# Interface substitutions in a minibinder against a CRM domain-containing protein

The target was a CRM domain-containing protein from Verrucomicrobiota.

Target sequence: MTLSGKDRGKIKSVLKTRKVDLKLGKKGLSSNFLDEAKKVISVDKMIKVSLDADKRKRKEQTQAFAQTLGLSHISTVGRTASFCQVDEF

Starting binder sequence: HEEEEEEEEEEREQKRMILNALLELLQRKVERKVREVKERGGDKEALKREIRRAFDRFDRRARRHYPPFAEQARRALRRMWRRVQRALQ

In silico complex, binder last:
């Protein structure tokens, strides 16, 4: 991850006003959920998702989501986690 | 009808903020790569080609996904390109 602090701050500020894109269902990080997430990321390079109510599950989901999709975790507020895609050119 | 117009305006503003943030990230990444090649050496012509391809991709994505703001983005990319050409003479 090569985001500078300035870059992370800018992305975080944009994500603050963004509505939740997807809400995680009982099946967790299913292929359908991940496919929908990819569609959002392909357009905006950013995504905000609502995760499990349970804090322990949420931490695991955050890590798995980021790793599976190659994203940088930007922030978590309550049940909501924000991510961005960090690309080379 | 008024609520629909407010929602459309909010969505447009969010798209503007996203596009501007992505452009800022691109600009900083380009500036970093230009600095690195000037300080440590490397193939300037290859870097120019890589940057040109990145700018063309950005322009296409802006036209496709952010049409009201695409012209502004194009002008910014043109300014950035002129700076790159000078820096890598």
């Amino acid at each position: 991850m090569t985001l500078s602090g300035k870059d992370r701050g800018k992305i975080k500020s944009v994500l603050k006003t963004r509505k939740v894109d997807l809400k995680l269902g009982k099946k967790g990080l299913s292929s359908n959920f991940l496919d929908e997430a990819k569609k959002v990321i392909s357009v905006d390079k950013m995504i905000k998702v609502s995760l499990d109510a349970d804090k322990r599950k949420r931490k695991e989901q955050t890590q798995a989501f980021a790793q599976t999709l190659g994203l940088s975790h930007i922030s978590t507020v309550g049940r909501t986690a924000s991510f961005c895609q960090v690309d080379e050119f | 009808h008024e609520e629909e117009e407010e929602e459309e305006e909010e969505e447009r503003e969010q798209k503007r903020m996203i596009l501007n943030a992505l452009l800022e990230l691109l600009q900083r990444k380009v500036e970093r790569k230009v600095r690195e090649v000037k300080e440590r050496g490397g193939d300037k012509e290859a870097l120019k080609r890589e940057i040109r391809r990145a700018f063309d991709r950005f322009d296409r994505r802006a036209r496709r996904h952010y049409p009201p703001f695409a012209e502004q983005a194009r002008r910014a990319l043109r300014r950035m390109w002129r700076r790159v050409q000078r820096a890598l003479q």

All structures and binding outcomes described here were predicted computationally, and none was measured.

## The middle of the first helix

The first mutant carried A21L, and as a result predicted affinity toward the target fell below that of the starting design, the initial reference. Ala21, in the binder's first helix, had touched only target Lys10, whereas leucine also reached Ile11, Val14 and Met46. However, binder Met17 lost target Val14, and binder Leu22 lost target Met46. In this background the larger side chain may have displaced its neighbours, and it was not kept.

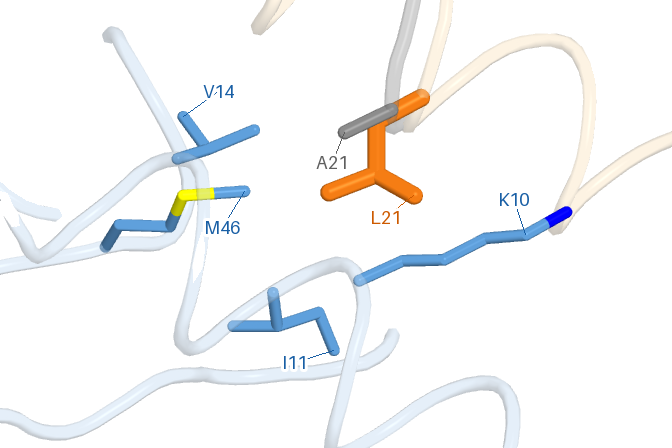
A21L beside target Lys10, Ile11, Val14 and Met46, with the old side chain in gray, the new one in orange and target residues in blue. Each close-up shows one of several predicted models, with close polar atoms joined by dashes; the discussion ignores those that don't recur across predictions.

With L25Y, I51S and R61K, predicted binding weakened sharply. In the reference, binder Leu25 lay against target Asp7 and Ile11. On the second helix, binder Ile51 met target Phe89, and binder Arg61 hydrogen-bonded to the backbone of target Ser42 and Val43. The mutant could not be placed reliably on the target, so it was discarded with no single cause identified.

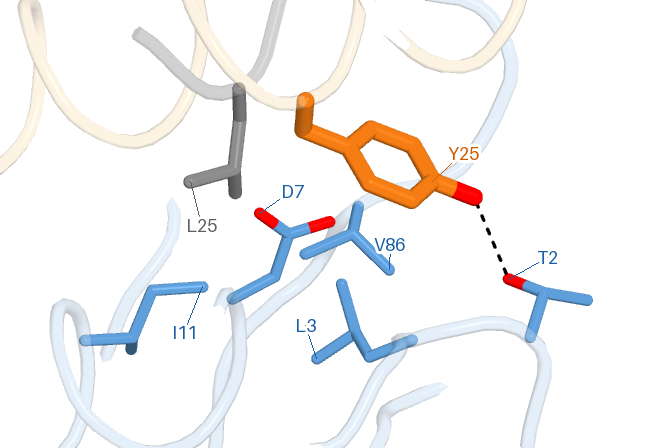
L25Y among target Leu3, Asp7, Ile11 and Val86.

## Around the target's C-terminus

After E24D, L26F and A54W, predicted affinity for the target was reduced. Binder Asp24 preserved the salt bridge to target Lys10, and binder Phe26 still met target Phe89. That terminal ring, however, lost its contacts with binder Val30, Lys33 and position 54, while gaining binder Leu25. Two new aromatic side chains may have crowded its seat between the helices. The reference stood.

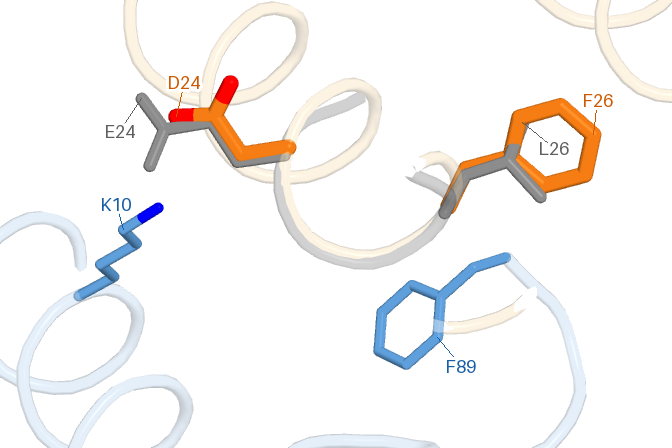
E24D and L26F with target Lys10 and Phe89.

With K29Q in place, the target was predicted to be engaged better than by the reference. Like lysine, glutamine at this first-helix position hydrogen-bonded to the backbone of target Asp87 and rested against Phe89, so neither contact required a charge. Binder Gln14 gained a hydrogen bond to target Thr17, while some packing on target Lys10 and Ile11 disappeared. These mixed changes did not clearly explain the gain. The mutant became the reference.

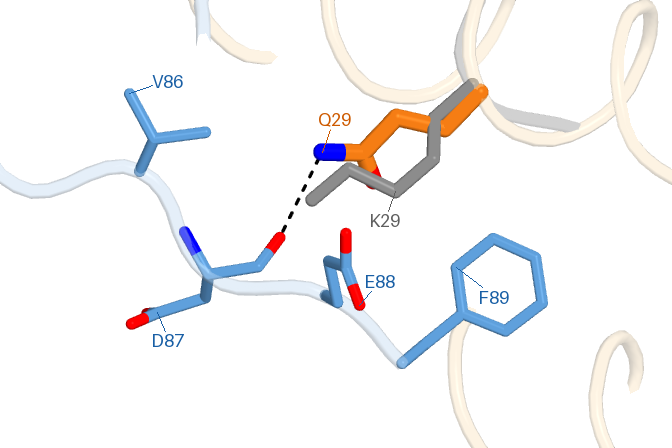
K29Q beside target Val86, Asp87, Glu88 and Phe89.

As a result of Q27I, Q29L and V30A, much predicted affinity was lost. Binder Leu29 touched target Met1, Glu88 and Phe89, but its hydrocarbon side chain could not hydrogen-bond to Asp87. Binder Ala30 hardly reached target Phe89, and position 27 remained outside the interface. The missing hydrogen bond was a plausible cause, though not an isolated one, and none of the substitutions was retained.

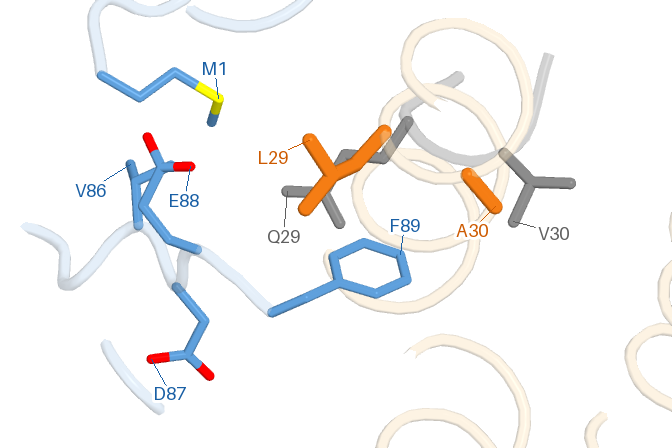
Q29L and V30A with target Met1, Asp87, Glu88 and Phe89.

## The second helix and target Val43

With M17I, E50Q and R61F, modelled binding weakened greatly, leaving the reference unchanged. Binder Ile17 still met target Val14, and binder Gln50 added a hydrogen bond to the backbone of target Phe89. Binder Phe61 lay against target Val43 and Lys45 but gave up arginine's bonds to the Ser42 and Val43 backbone. Covering those polar groups with a ring may have contributed to the loss.

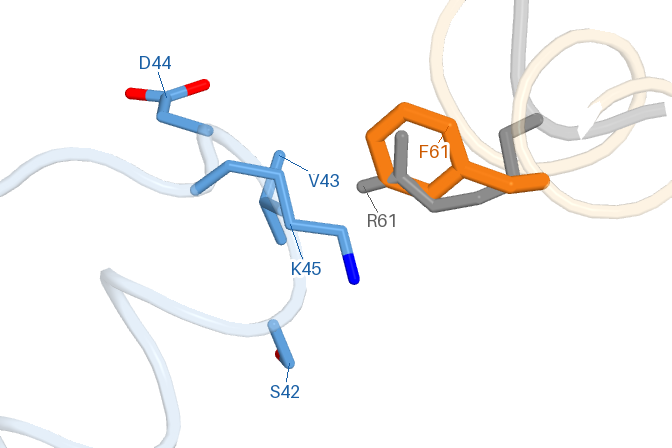
R61F beside target Ser42, Val43, Asp44 and Lys45.

Computed affinity after E7R, I51Y and H65F was much reduced. Binder position 7 lost a marginal contact with target Lys19, while binder Tyr51 and Phe65 kept their predecessors' partners, target Phe89 and Val43 respectively. The contacts did not account for so large a decline, and the mutant was set aside.

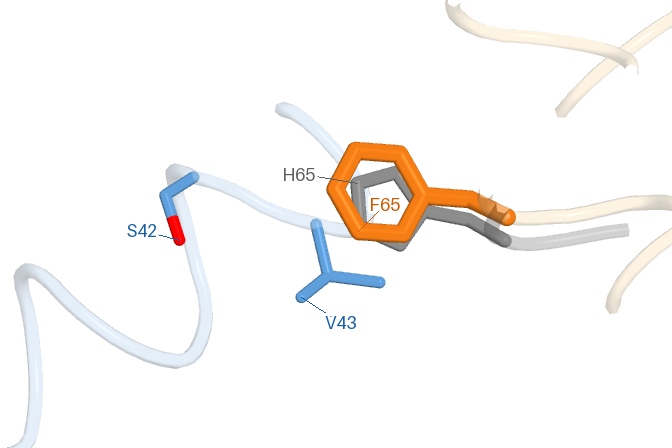
H65F near target Ser42 and Val43.

## The first helix against target Arg18, Asp44 and Asp7

With Q14M, I18T and R28S in place, the modelled binder engaged the target better than the reference did. Binder Met14 gave up a hydrogen bond to target Thr17 but stayed against Arg18. Binder Thr18 kept isoleucine's contacts with target Asp44 and Met46, a partly charged, partly hydrophobic patch that may suit a small polar residue. Binder Ser28 replaced a salt bridge to target Asp7 with a hydrogen bond and removed a positive charge from beside target Lys6. Binder Lys33 also gained a salt bridge to target Glu88. The contributions could not be separated, and all three substitutions entered the reference.

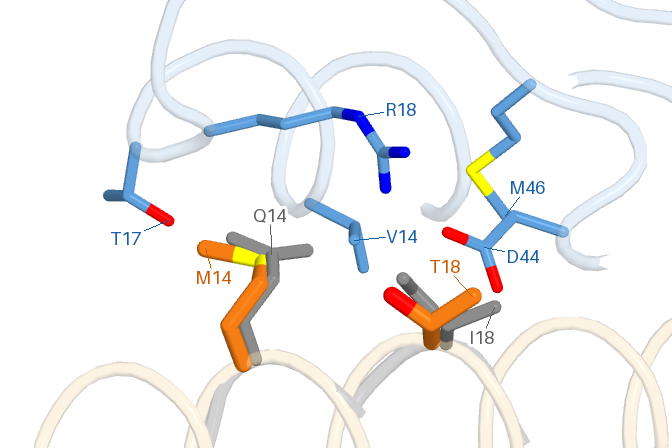
I18T and Q14M with target Thr17, Arg18, Asp44 and Met46.

As a result of M14N, T18R and E50I, predicted affinity dropped steeply. Binder Asn14 no longer lay against target Arg18, although binder Ile50 still met target Phe89. The new binder arginine formed a salt bridge with target Asp44, but binder Lys15 lost its own, and the added charge sat close to target Arg18. It may therefore have introduced repulsion while merely replacing an existing ion pair. The bridge from binder Lys33 to target Glu88 also broke, and the mutant was dropped.

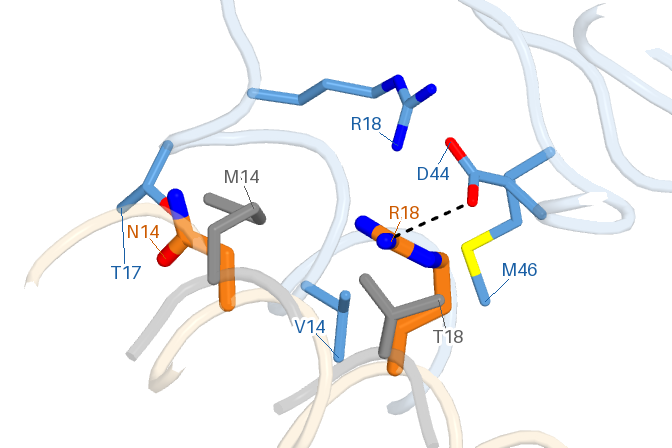
T18R and M14N with target Thr17, Arg18, Asp44 and Met46.

## The central patch and its flanks

With L22Q, E50R and R61H, predicted binding held about steady. Binder Gln22 exchanged packing on target Met46 for a hydrogen bond to the Asp44 backbone, and binder Arg50 bonded to the backbone of target Phe89. Binder His61 kept the bond to target Val43, losing both the one to Ser42 and the like-charge approach to Lys45. Gains and losses may have cancelled, and the reference was retained.

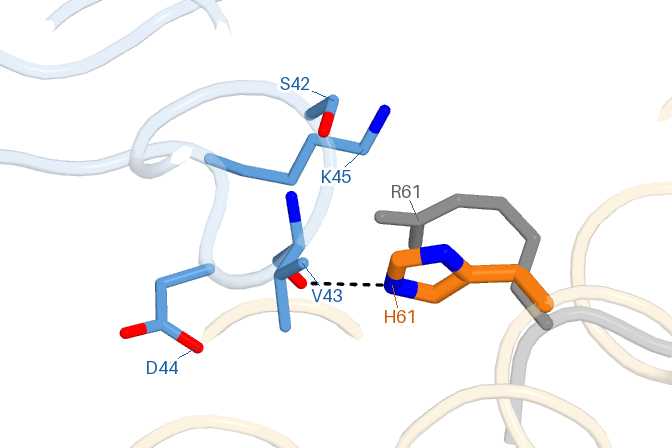
R61H beside target Ser42, Val43, Asp44 and Lys45.

After A21L, V30A and E50R, expected affinity was improved, and this mutant became the reference. Binder Leu21 again spanned target Lys10, Ile11, Val14 and Met46, and binder Leu22 again lost Met46, but this time binder Met17 kept target Val14. Binder Ala30 only grazed target Phe89, whose backbone now accepted hydrogen bonds from binder Arg50 and Gln29. Arginine is a natural partner for the carboxylate at the end of a chain. Each substitution had appeared earlier in a mutant that brought no gain, so the benefit seemed to depend on the surrounding sequence.

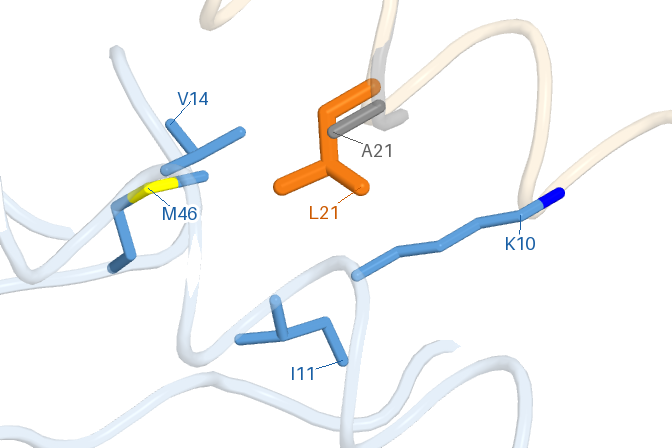
A21L against target Lys10, Ile11, Val14 and Met46.

## Target Ser42 to Lys45 and the periphery

With R61F alone in place, the target was predicted to be engaged worse than by the reference, which was kept. Phenylalanine removed the positive charge near target Lys45 and lay against that residue and Val43, but it forfeited the backbone bonds to Ser42 and Val43. Binder Met17 also lost target Val14. This isolated substitution suggested that hydrogen bonding at position 61 outweighed both added packing and relief of charge repulsion.

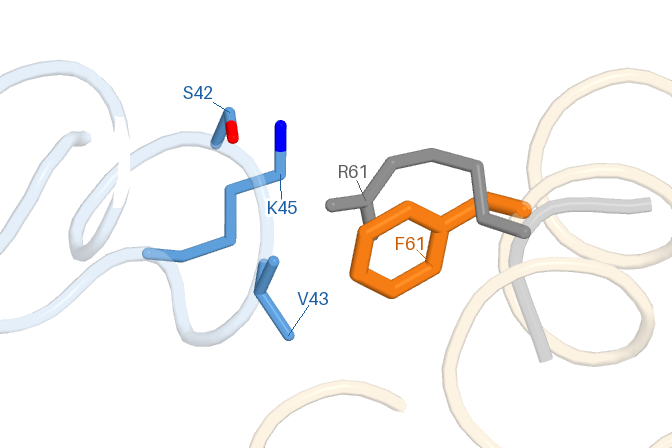
R61F with target Ser42, Val43 and Lys45.

As a result of M17R, L22Q and R61H, predicted affinity was neither appreciably gained nor lost. Binder Arg17 stayed on target Val14 and added a hydrogen bond to Thr17, while binder Gln22 and His61 again bonded to the target backbone at Asp44 and Val43. Binder Glu10 lost a salt bridge to target Lys19. Histidine may have been tolerated because it preserved part of arginine's hydrogen bonding. The substitutions were not carried forward.

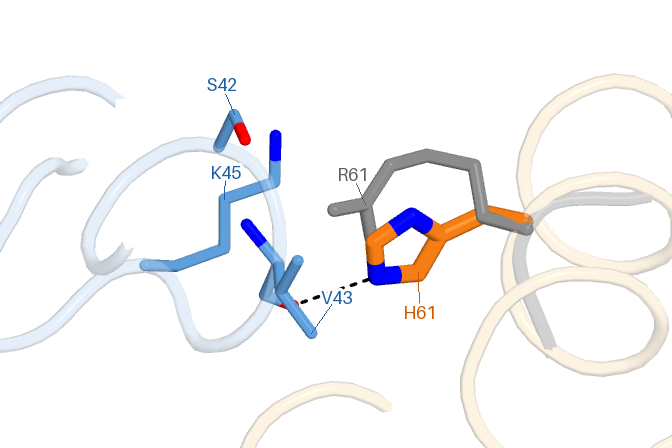
R61H with target Ser42, Val43 and Lys45.

With E71A, modelled binding stayed about level. Neither glutamate nor alanine at this site in the binder's third helix made lasting contact with the target, which fitted the neutral result. The reference kept Glu71.

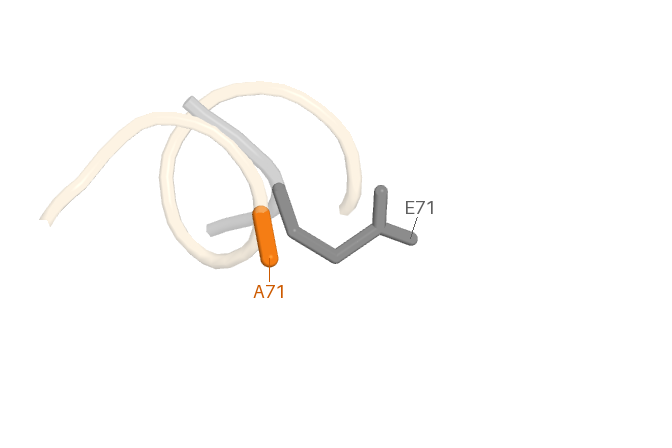
E71A, with no target residue near enough to be drawn.

Predicted affinity after K15R, L22F and R61L was severely reduced. Binder Arg15 maintained the salt bridge to target Asp44, and binder Phe22 extended beyond target Lys45 to Met46 and Cys84. Binder Leu61, however, made no backbone hydrogen bonds, binder Leu21 lost target Met46, and binder Gln29 lost target Asp87 and Glu88. A nonpolar position 61 and crowding at position 22 could both have contributed, and the mutant was rejected.

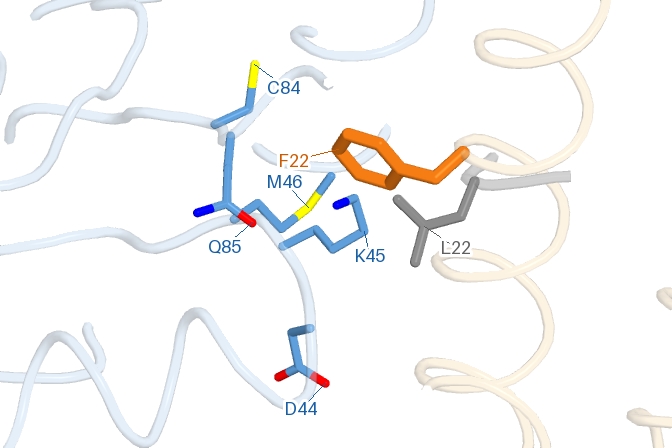
L22F among target Asp44, Lys45, Met46, Cys84 and Gln85.

With Y66R in place, computed engagement of the target was far poorer than for the reference. Tyr66, in a binder loop, had hydrogen-bonded to target Asp44 and the backbone of Val43. Arginine might in principle pair with the aspartate, but no dependable binding arrangement emerged. The rigid ring probably positioned the hydroxyl in a way that a flexible side chain could not imitate, and tyrosine was retained.

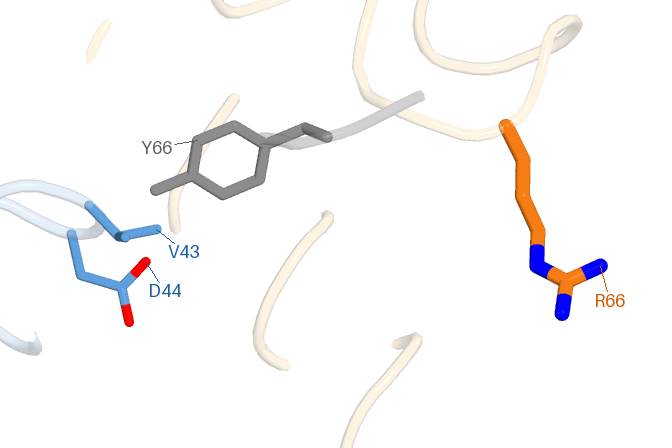
Y66R laid onto the reference's pose, beside target Val43 and Asp44.

## The edge at target Asp7

As a result of S28Y, a large loss of affinity was predicted, and serine was kept. Binder Ser28 had hydrogen-bonded to target Asp7, which tyrosine only brushed. Farther away, binder Glu10, Leu21 and Gln29 lost contacts with target Lys19, Met46 and Glu88 respectively. Because a long but flexible arginine had earlier reached Asp7 from here, the stiff ring may have shifted the helix in a way that size alone did not.

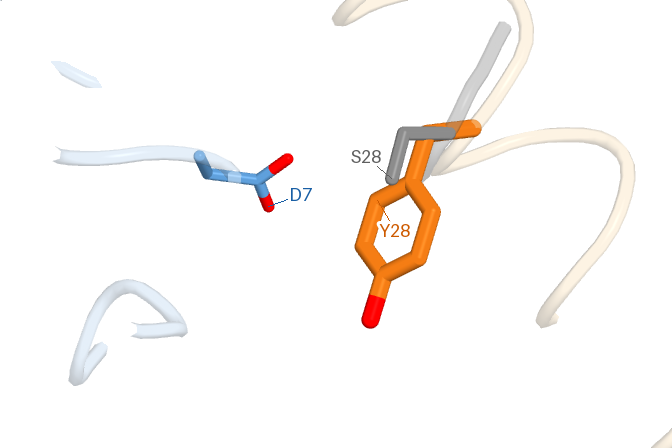
S28Y beside target Asp7.

## What the target favored in a binder

The best design was the mutant that added A21L, V30A and E50R to the earlier K29Q, Q14M, I18T and R28S. It was predicted to bind far better than the starting design, and its interface was modelled with confidence.

Final binder sequence: HEEEEEEEEEEREMKRMTLNLLLELLQSQAERKVREVKERGGDKEALKRRIRRAFDRFDRRARRHYPPFAEQARRALRRMWRRVQRALQ

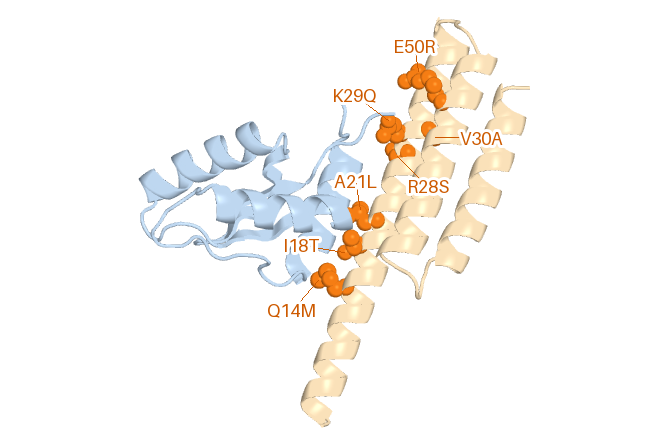
The whole final complex, with the target in pale blue, the binder in pale orange and side chains that differ from the start as orange spheres.

The predictions favored hydrogen bonds to two stretches of target backbone. At target Ser42 and Val43, these came from binder Tyr66 and Arg61, each supported by a single substitution. Histidine was tolerated at position 61 in combination, whereas lysine appeared only in a mutant that could not be placed. At the target's C-terminus, the preferred design used binder Gln29 and, with less direct support, Arg50, while binder Leu26, Lys33, Ile51 and Ala54 surrounded target Phe89.

Along the first helix, the favored binder packed through Met14, Met17, Thr18, Leu22, Leu25 and, in a suitable background, Leu21, with a small polar Ser28 facing target Asp7. Binder Glu10, Lys15, Glu24 and Lys33 complemented the charges of target Lys19, Asp44, Lys10 and Glu88 respectively.

The predictions disfavored nonpolar residues at binder position 61, arginine at 66 and tyrosine at 28. On the weaker evidence of combined substitutions, they also disfavored arginine at 18, leucine at 29 and added aromatic bulk at 22 or around target Phe89. Extra packing tended not to pay when it came at the cost of a hydrogen bond to the target's backbone.